# Minibinder mutations against a DUF6985 domain-containing protein

The target is a DUF6985 domain-containing protein from the Telluria group.

Target sequence: MSIDPKATESTLLIPPVGAVEPHPDVSEWLISQPKVLQCLPGHAVQFVFDGYDDAHKAEYHGALQNLLDLDKSALTAVEPYLTQYCNEMLDLYDGGSRPNVHLEQPSDIWHYVRFRSELHVSRRACGDDEDGIYFSLGCGCDWEPEHGLDLVLRDGLAFTKVGLYDVHLTNSDAYADRALKNVILRACASEP

Starting binder sequence: MTLENQLKELERQLKFMEYHLLQLQRKIDRGEGDVEFAARRYVELKKDYDKIVAAYKAVREAAQ

Structure prediction before any mutation:
């Protein structure tokens, strides 16, 4: 058995993130090796692909390259929305159970956020102008310990949703409300 | 949005929720971190999951 290292099939590659393999917990998903994102300095993520296919590979590769090209100014741009989300949640507390969040400047908000390690990638193809490749990064945050924070980007170009870590790629989908198309942060008074 | 596209999106959501329910269950079983918090989160996520299962079944029946 002189060629045992070659008995294993070659690794699937997804440019520009490189080698992927079946996800250990969900075999339909593909997971990459850890990669530090320029826009998240000091934090490595693994890309988790749900639904990657050859017919749409150019969309995925382009969106991934856009994401890799983002710098930390993309995080700075979302800070006002995080502050609003934080303040809206804090306003729901009465008295001593209120989370201890103190902001002297907008960038302080990140001290209260914990990025998770998996960045989920999926394609939305609902037939409207919010279609594209979506990146979802779940986070813990001090002001909403139960549902946390979801940071969502469309096509790797900019954050397009900030809010509860819920499963939806857009606020218009999350609330079944077309008035929320392209809305980054939904206002608290949102139910019919 | 077509019924087929609705089903695909609901399937994505269900897989995602099932994965996170598994991760929460593992934290509880292993005693990792704040187990009481993980247990509360599990109950809330399971409620949302059940709603999406119902929505999936309804759309699937409409597509038949």
């Amino acid at each position: 058995m002189s060629i045992d290292p070659k008995a294993t099939e070659s690794t699937l590659l997804i440019p520009p993130v490189g080698a992927v393999e079946p996800h250990p917990d969900v075999s339909e998903w593909l997971i990459s090796q850890p990669k530090v994102l320029q826009c998240l300095p000091g934090h490595a993520v693994q890309f988790v692909f749900d639904g990657y296919d050859d017919a749409h590979k150019a969309e995925y590769h382009g969106a991934l390259q856009n994401l890799l090209d983002l710098d930390k100014s993309a995080l700075t741009a979302v800070e006002p929305y995080l502050t609003q989300y934080c303040n809206e949640m804090l306003d729901l507390y009465d008295g001593g159970s209120r989370p201890n969040v103190h902001l002297e400047q907008p960038s302080d908000i990140w001290h209260y956020v914990r990025f998770r390690s998996e960045l989920h990638v999926s394609r939305r193809a609902c037939g409207d102008d919010e279609d594209g490749i979506y990146f979802s990064l779940g986070c813990g945050c001090d002001w909403e310990p139960e549902h946390g924070l979801d940071l969502v980007l469309r096509d790797g170009l900019a954050f397009t949703k900030v809010g509860l870590y819920d499963v939806h790629l857009t606020n218009s989908d999350a609330y079944a409300d077309r008035a929320l198309k392209n809305v980054i942060l939904r206002a608290c008074a949102s139910e019919p | 949005m077509t019924l087929e596209n609705q089903l695909k999106e609901l399937e994505r959501q269900l897989k995602f929720m099932e994965y996170h329910l598994l991760q929460l269950q593992r934290k509880i079983d292993r005693g990792e971190g704040d187990v009481e918090f993980a247990a509360r989160r599990y109950v809330e996520l399971k409620k949302d999951y059940d709603k999406i299962v119902a929505a999936y079944k309804a759309v699937r029946e409409a597509a038949q």

All structures and binding effects are computed rather than measured, and they may be mistaken.

## Contacts around target Val167 and Glu146

The first step combines Gln13→Thr and Leu22→Lys in binder helix 1 with Phe37→Gly in helix 2, and is predicted to bind less well than the starting design, the initial baseline. Gln13 packs against target Val167 and hydrogen-bonds to His168, Leu22 rests on target Asp25, and Phe37 covers target Pro145 and Glu146. All three replacements make only glancing contact. The lost packing may explain the decline, although no single mutation can be blamed.

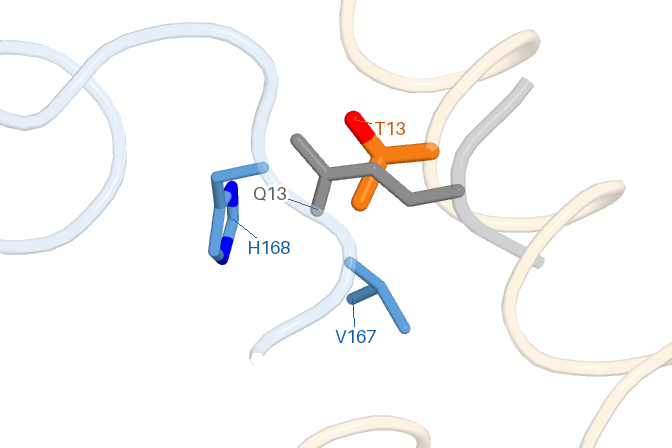
Gln13→Thr near target Val167 and His168, with the old side chain in gray, the new one in orange and target residues in blue. Throughout, dashed lines are the polar contacts of just the one model drawn; the text goes by what most predictions agree on, which may be fewer bonds.

With Arg41→Met in helix 2, the binder is expected to match the baseline. Arginine hydrogen-bonds to the backbone of target Glu146 and packs against Glu146 and His147, whereas methionine keeps only the Glu146 packing. The charge and the hydrogen bond therefore seem dispensable here. The mutation is not kept.

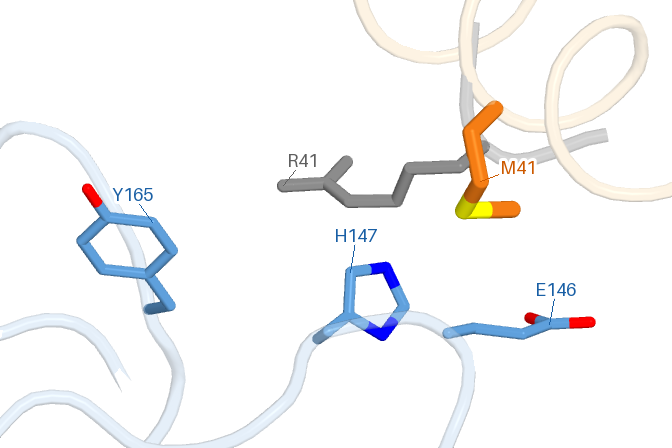
Arg41→Met beside target Glu146, His147 and Tyr165.

## Helix 1 side chains and their helix 2 neighbors

After Gln13→Pro, Tyr19→Ala and Arg41→Asn, the modelled interface is far less stable, and the binder cannot be placed reliably. In the baseline, Tyr19 of helix 1 nestles among target His23, Asp25, Val26, Trp29, Glu118 and His120, and hydrogen-bonds to Glu118. Alanine can neither fill that space nor form that bond. Proline also tends to break helices, so there is more than one plausible cause.

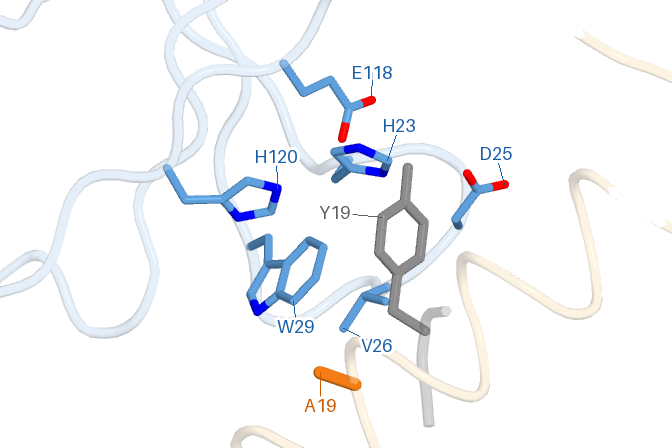
Tyr19→Ala among target His23, Asp25, Val26, Trp29, Glu118 and His120.

Gln13→Ser with Arg41→Gln yields a binder predicted to be much looser than the baseline. Gln41 keeps the backbone hydrogen bond and packing at target Glu146, while the short Ser13 hardly reaches target Val167 and His168. Since methionine is tolerated at position 41, shortening residue 13 is the likelier cause, though it is not tested alone.

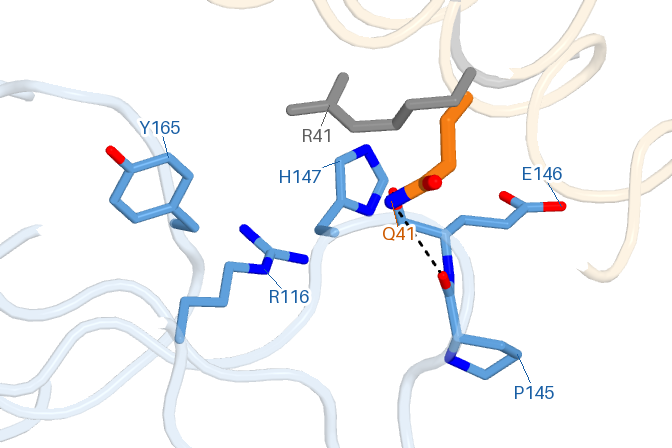
Arg41→Gln near target Pro145, Glu146 and His147.

For Arg12→Lys with Tyr19→Lys, both in helix 1, the computed verdict is a large loss, with no dependable bound structure. Baseline Arg12 hydrogen-bonds to the backbone of target Val167 and lies against Leu169. Lysine preserves its charge but not its flat guanidinium group, and at position 19 it offers no aromatic ring. Either difference could matter.

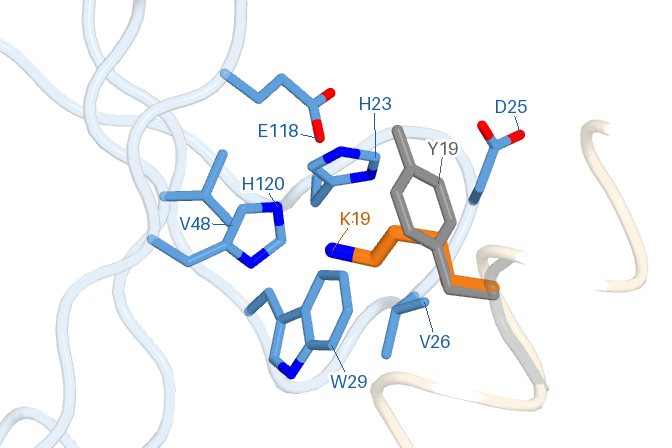
Tyr19→Lys, with the variant overlaid on the earlier design's pose, near target Trp29, Glu118 and His120.

Glu9→Phe in helix 1, together with Phe37→Tyr, presumably makes the binder far inferior to the baseline. Glu9 sits near the like charge of target Asp173, so removing it might seem helpful, and tyrosine adds only a hydroxyl to the ring on target Pro145 and Glu146. No credible pose emerges, however, and the old contacts do not explain why. The starting design remains the baseline.

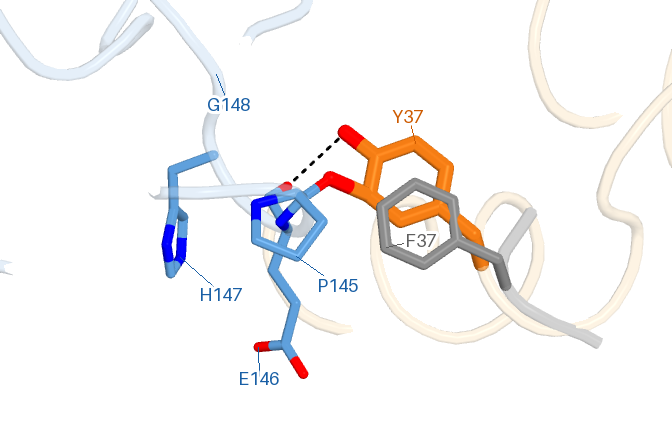
Phe37→Tyr beside target Pro145, Glu146, His147 and Gly148.

## The binder's N-terminus and target Cys126

With Asn5→Gly near the start of helix 1, the binder is predicted to outperform the baseline. Asparagine hydrogen-bonds to the backbone of target Ala125, whereas glycine only brushes Ala125 and Cys126. Binder Thr2, meanwhile, gains a backbone-to-backbone hydrogen bond with Cys126. Removing the side chain plausibly lets the N-terminus settle against this target loop. This variant becomes the baseline.

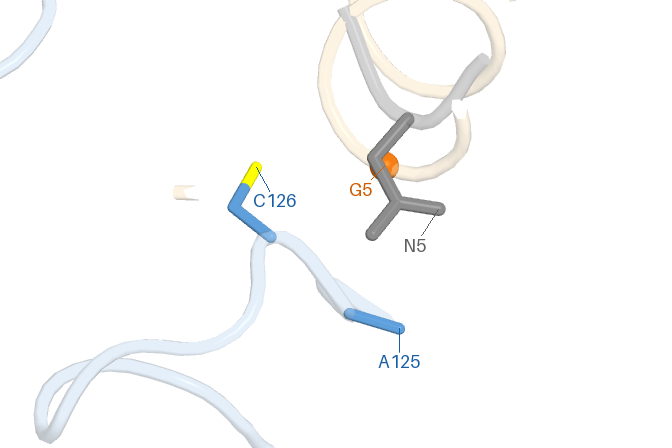
Asn5→Gly next to target Ala125 and Cys126.

## The surface around target Tyr165

The interface after His20→Glu in helix 1 and Asp34→Asn in the connecting loop is plausibly more stable in the model. Glu20 retains histidine's hydrogen bond and packing with target Tyr165 and adds a salt bridge to target Arg116. Elsewhere, binder Arg40 pairs with target Glu146 and binder Arg41 and Glu44 pack on target His147, while binder Gln23 loses a hydrogen bond to target Asp25.

The new charge pair at Arg116 is an attractive explanation, since residue 34 has no lasting target contact in either form, but the two mutations are not separated. Both are carried forward.

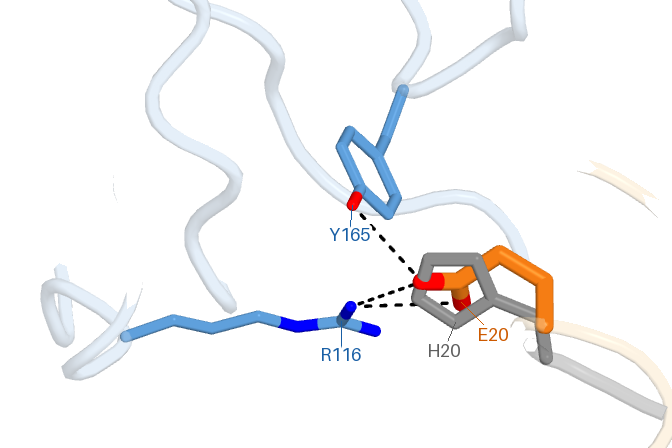
His20→Glu beside target Arg116 and Tyr165.

Tyr42→Phe with Asp48→Phe, both in helix 2, leaves predicted binding on par with the baseline. Position 42 stays out of steady contact, while Phe48 reaches target Val167 and His168, which aspartate does not. Binder Arg41 gains a hydrogen bond to the backbone of target Tyr165, but binder Glu44 now lies near the like-charged target Glu191. The added contacts bring no evident benefit, and neither mutation is kept.

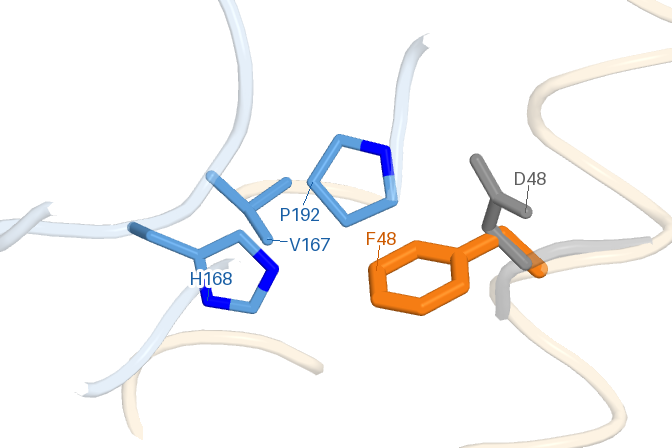
Asp48→Phe near target Val167, His168 and Pro192.

## Helix 1 along target Trp29, His120 and Val167

Lys15→Trp, Phe16→Asn and Tyr19→Val together register as a large predicted loss, leaving the binding mode unresolved. In the baseline, Lys15 grazes target Glu28 and Trp29, and Phe16 packs against target His120, Tyr165 and Val167. The step adds bulk at position 15, puts a polar group at 16 and again removes the Tyr19 ring. Valine is hydrophobic, but probably too short to stand in for tyrosine.

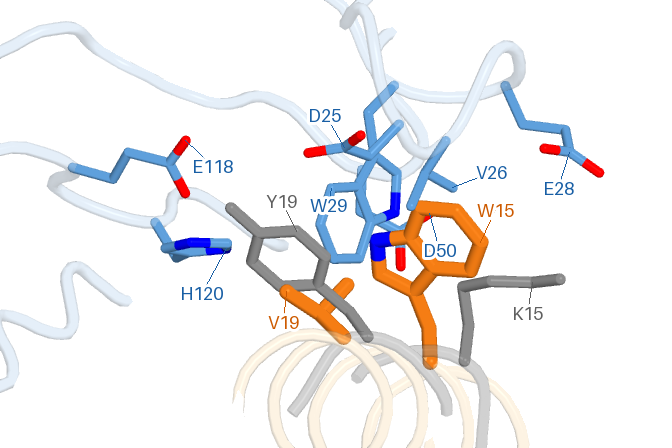
Tyr19→Val and Lys15→Trp, with the variant overlaid on the earlier design's pose, near target Glu28, Trp29, Glu118 and His120.

Met1→Trp, Arg12→Val and Tyr19→Lys are expected to make the binder far inferior to the baseline, and again no reliable complex forms in the model. The N-terminal Met1 had rested on target Cys126 and Asp128, and Arg12 had packed on target Ser122 and Leu169 while bonding to the Val167 backbone. Valine cannot supply that side-chain bond. Because Tyr19 is also replaced, the step says little about tryptophan at position 1.

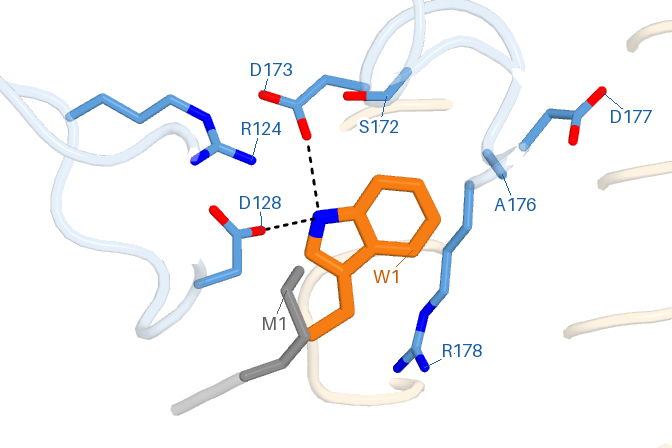
Met1→Trp near target Arg124, Asp128, Asp173 and Arg178.

With Glu9→Leu, Lys15→Ser and Phe16→Val, the binder roughly matches the baseline in the prediction. Leu9 removes the like-charge pairing with target Asp173 and packs on Cys126, and Ser15 packs against and hydrogen-bonds to target Trp29. Val16 keeps target Val167 but exchanges His120 and Tyr165 for Trp29.

Binder Arg12 gains a salt bridge to target Asp50 and a hydrogen bond to Ser122, binder Gln13 gains packing on target His168, and binder Tyr19 loses target His120. These shifts may offset one another, and they suggest that position 16 need not be aromatic. The baseline is unchanged.

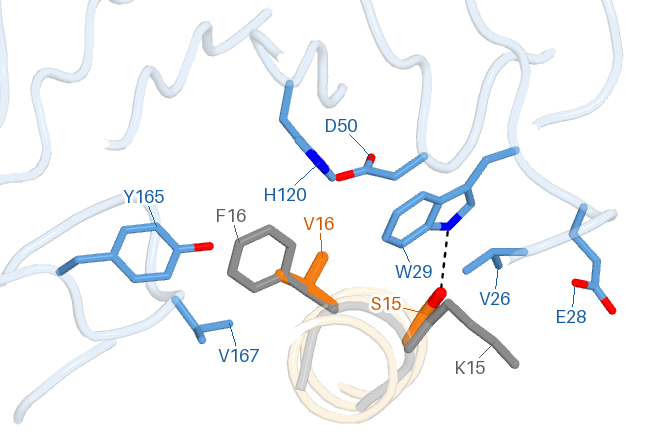
Phe16→Val and Lys15→Ser near target Trp29, His120, Tyr165 and Val167.

After Arg12→Ala, Phe16→Val and Glu20→Ala, the computed interface is far less stable. Ala12 only grazes target Asp50, and Ala20 gives up target Arg116 and Tyr165. Binder Thr2 also loses its bond to target Cys126, and Gln13 and Tyr19 lose some packing. Val16 makes the same contacts as in the previous, neutral step, which points to the loss of Arg12, Glu20 or both.

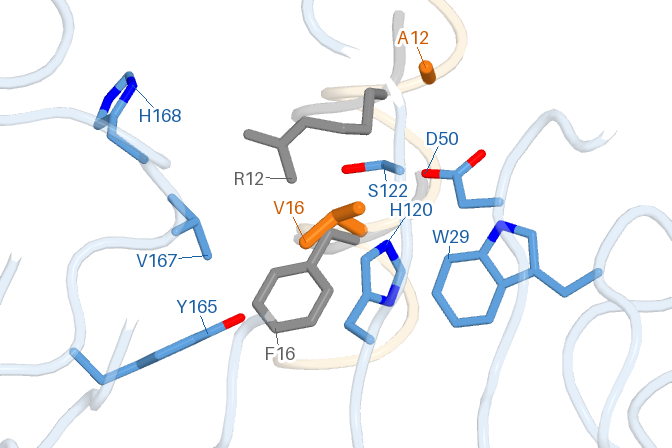
Phe16→Val and Arg12→Ala near target Trp29, Asp50, Ser122 and Val167.

## The end of helix 1 and the face of helix 2

Arg30→Asn, at the end of helix 1, likely leaves modelled binding level with the baseline. Neither side chain has a sustained target contact, which fits the neutral result. The mutation is not retained.

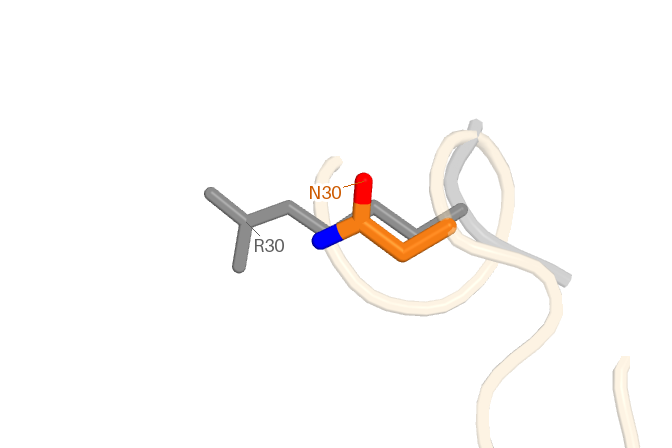
Arg30→Asn, with no target residue close enough to be drawn.

Asp48→Phe on its own also receives a neutral computed verdict and is set aside. The ring packs on target Val167, where aspartate has no steady contact. As in the earlier paired step, extra hydrophobic contact at this position does not improve the prediction.

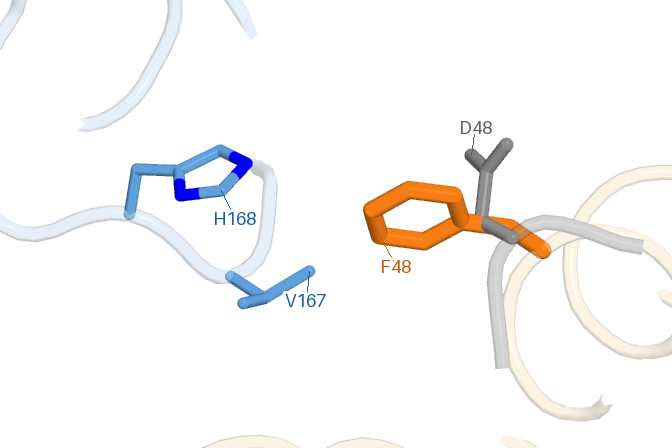
Asp48→Phe beside target Val167 and His168.

## Both helices along the target's loops

Phe16→Ala, Phe37→Ala and Ala63→Leu together presumably make the binder superior to the baseline. Ala16 keeps target Val167 but lets go of His120 and Tyr165, and Ala37 still packs on target Pro145 and Glu146. Position 63, near the C-terminus, stays clear of the interface. Binder Arg41 gains packing on target Glu146 and a hydrogen bond to the Tyr165 backbone, while binder Gln13 loses its Val167 packing and Glu20 its hydrogen bond to Tyr165.

The smaller side chains may let the helices seat more closely. At position 37, alanine also favors a helix and preserves packing that glycine lost in the first step. Credit cannot be divided among the three mutations, and all enter the baseline.

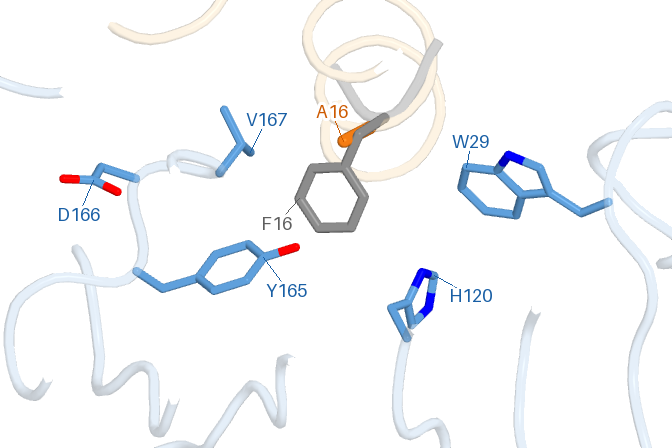
Phe16→Ala near target Trp29, His120, Tyr165 and Val167.

With Arg26→His in helix 1 and Arg41→Leu, the binder is predicted to underperform the baseline. Histidine loses the salt bridge from Arg26 to target Asp25. Leu41 retains packing on target His147, but not the Glu146 contact or the Tyr165 backbone bond, and binder Ala37 and Glu44 lose their packing on the target's Pro145–His147 loop. Either mutation could be responsible, since the earlier tolerance of Met41 was seen in a different baseline. Neither is kept.

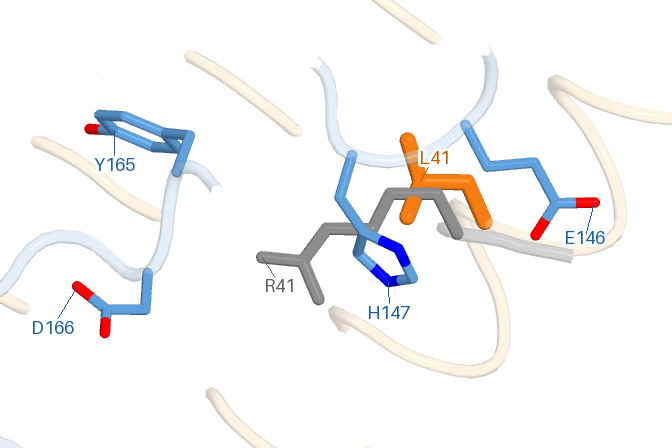
Arg41→Leu near target Glu146, His147, Tyr165 and Asp166.

## The complete interface

The best design carries Asn5→Gly, Phe16→Ala, His20→Glu, Asp34→Asn, Phe37→Ala and Ala63→Leu. It is predicted to bind far better than the starting design, with a confidently modelled interface.

Final binder sequence: MTLEGQLKELERQLKAMEYELLQLQRKIDRGEGNVEAAARRYVELKKDYDKIVAAYKAVREALQ

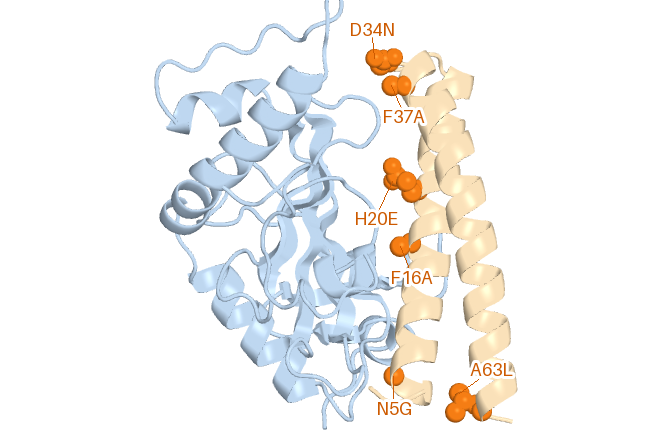
The final complex, with the target in pale blue, the binder in pale orange and side chains that differ from the start as orange spheres.

The predictions favor a binder anchored by helix 1. Position 19 suits a tyrosine that packs around target Trp29 and His120 and hydrogen-bonds to Glu118, and position 12 suits an arginine that reaches the target Val167 backbone. Every variant replacing either is predicted to be far worse, though always alongside other mutations. Around these anchors, the favored design pairs binder Glu20 with target Arg116, binder Arg26 with target Asp25 and binder Arg40 with target Glu146, and keeps a long side chain at position 41.

Elsewhere, small residues are favored: glycine at position 5, where the binder's N-terminus meets target Cys126, and alanine at 16 and 37, as part of a combined change. The predictions argue against shortening Gln13 or replacing it with proline, stripping out the charged partners, or introducing Phe9 and Tyr37 together, and they offer no reward for added hydrophobic bulk at position 48.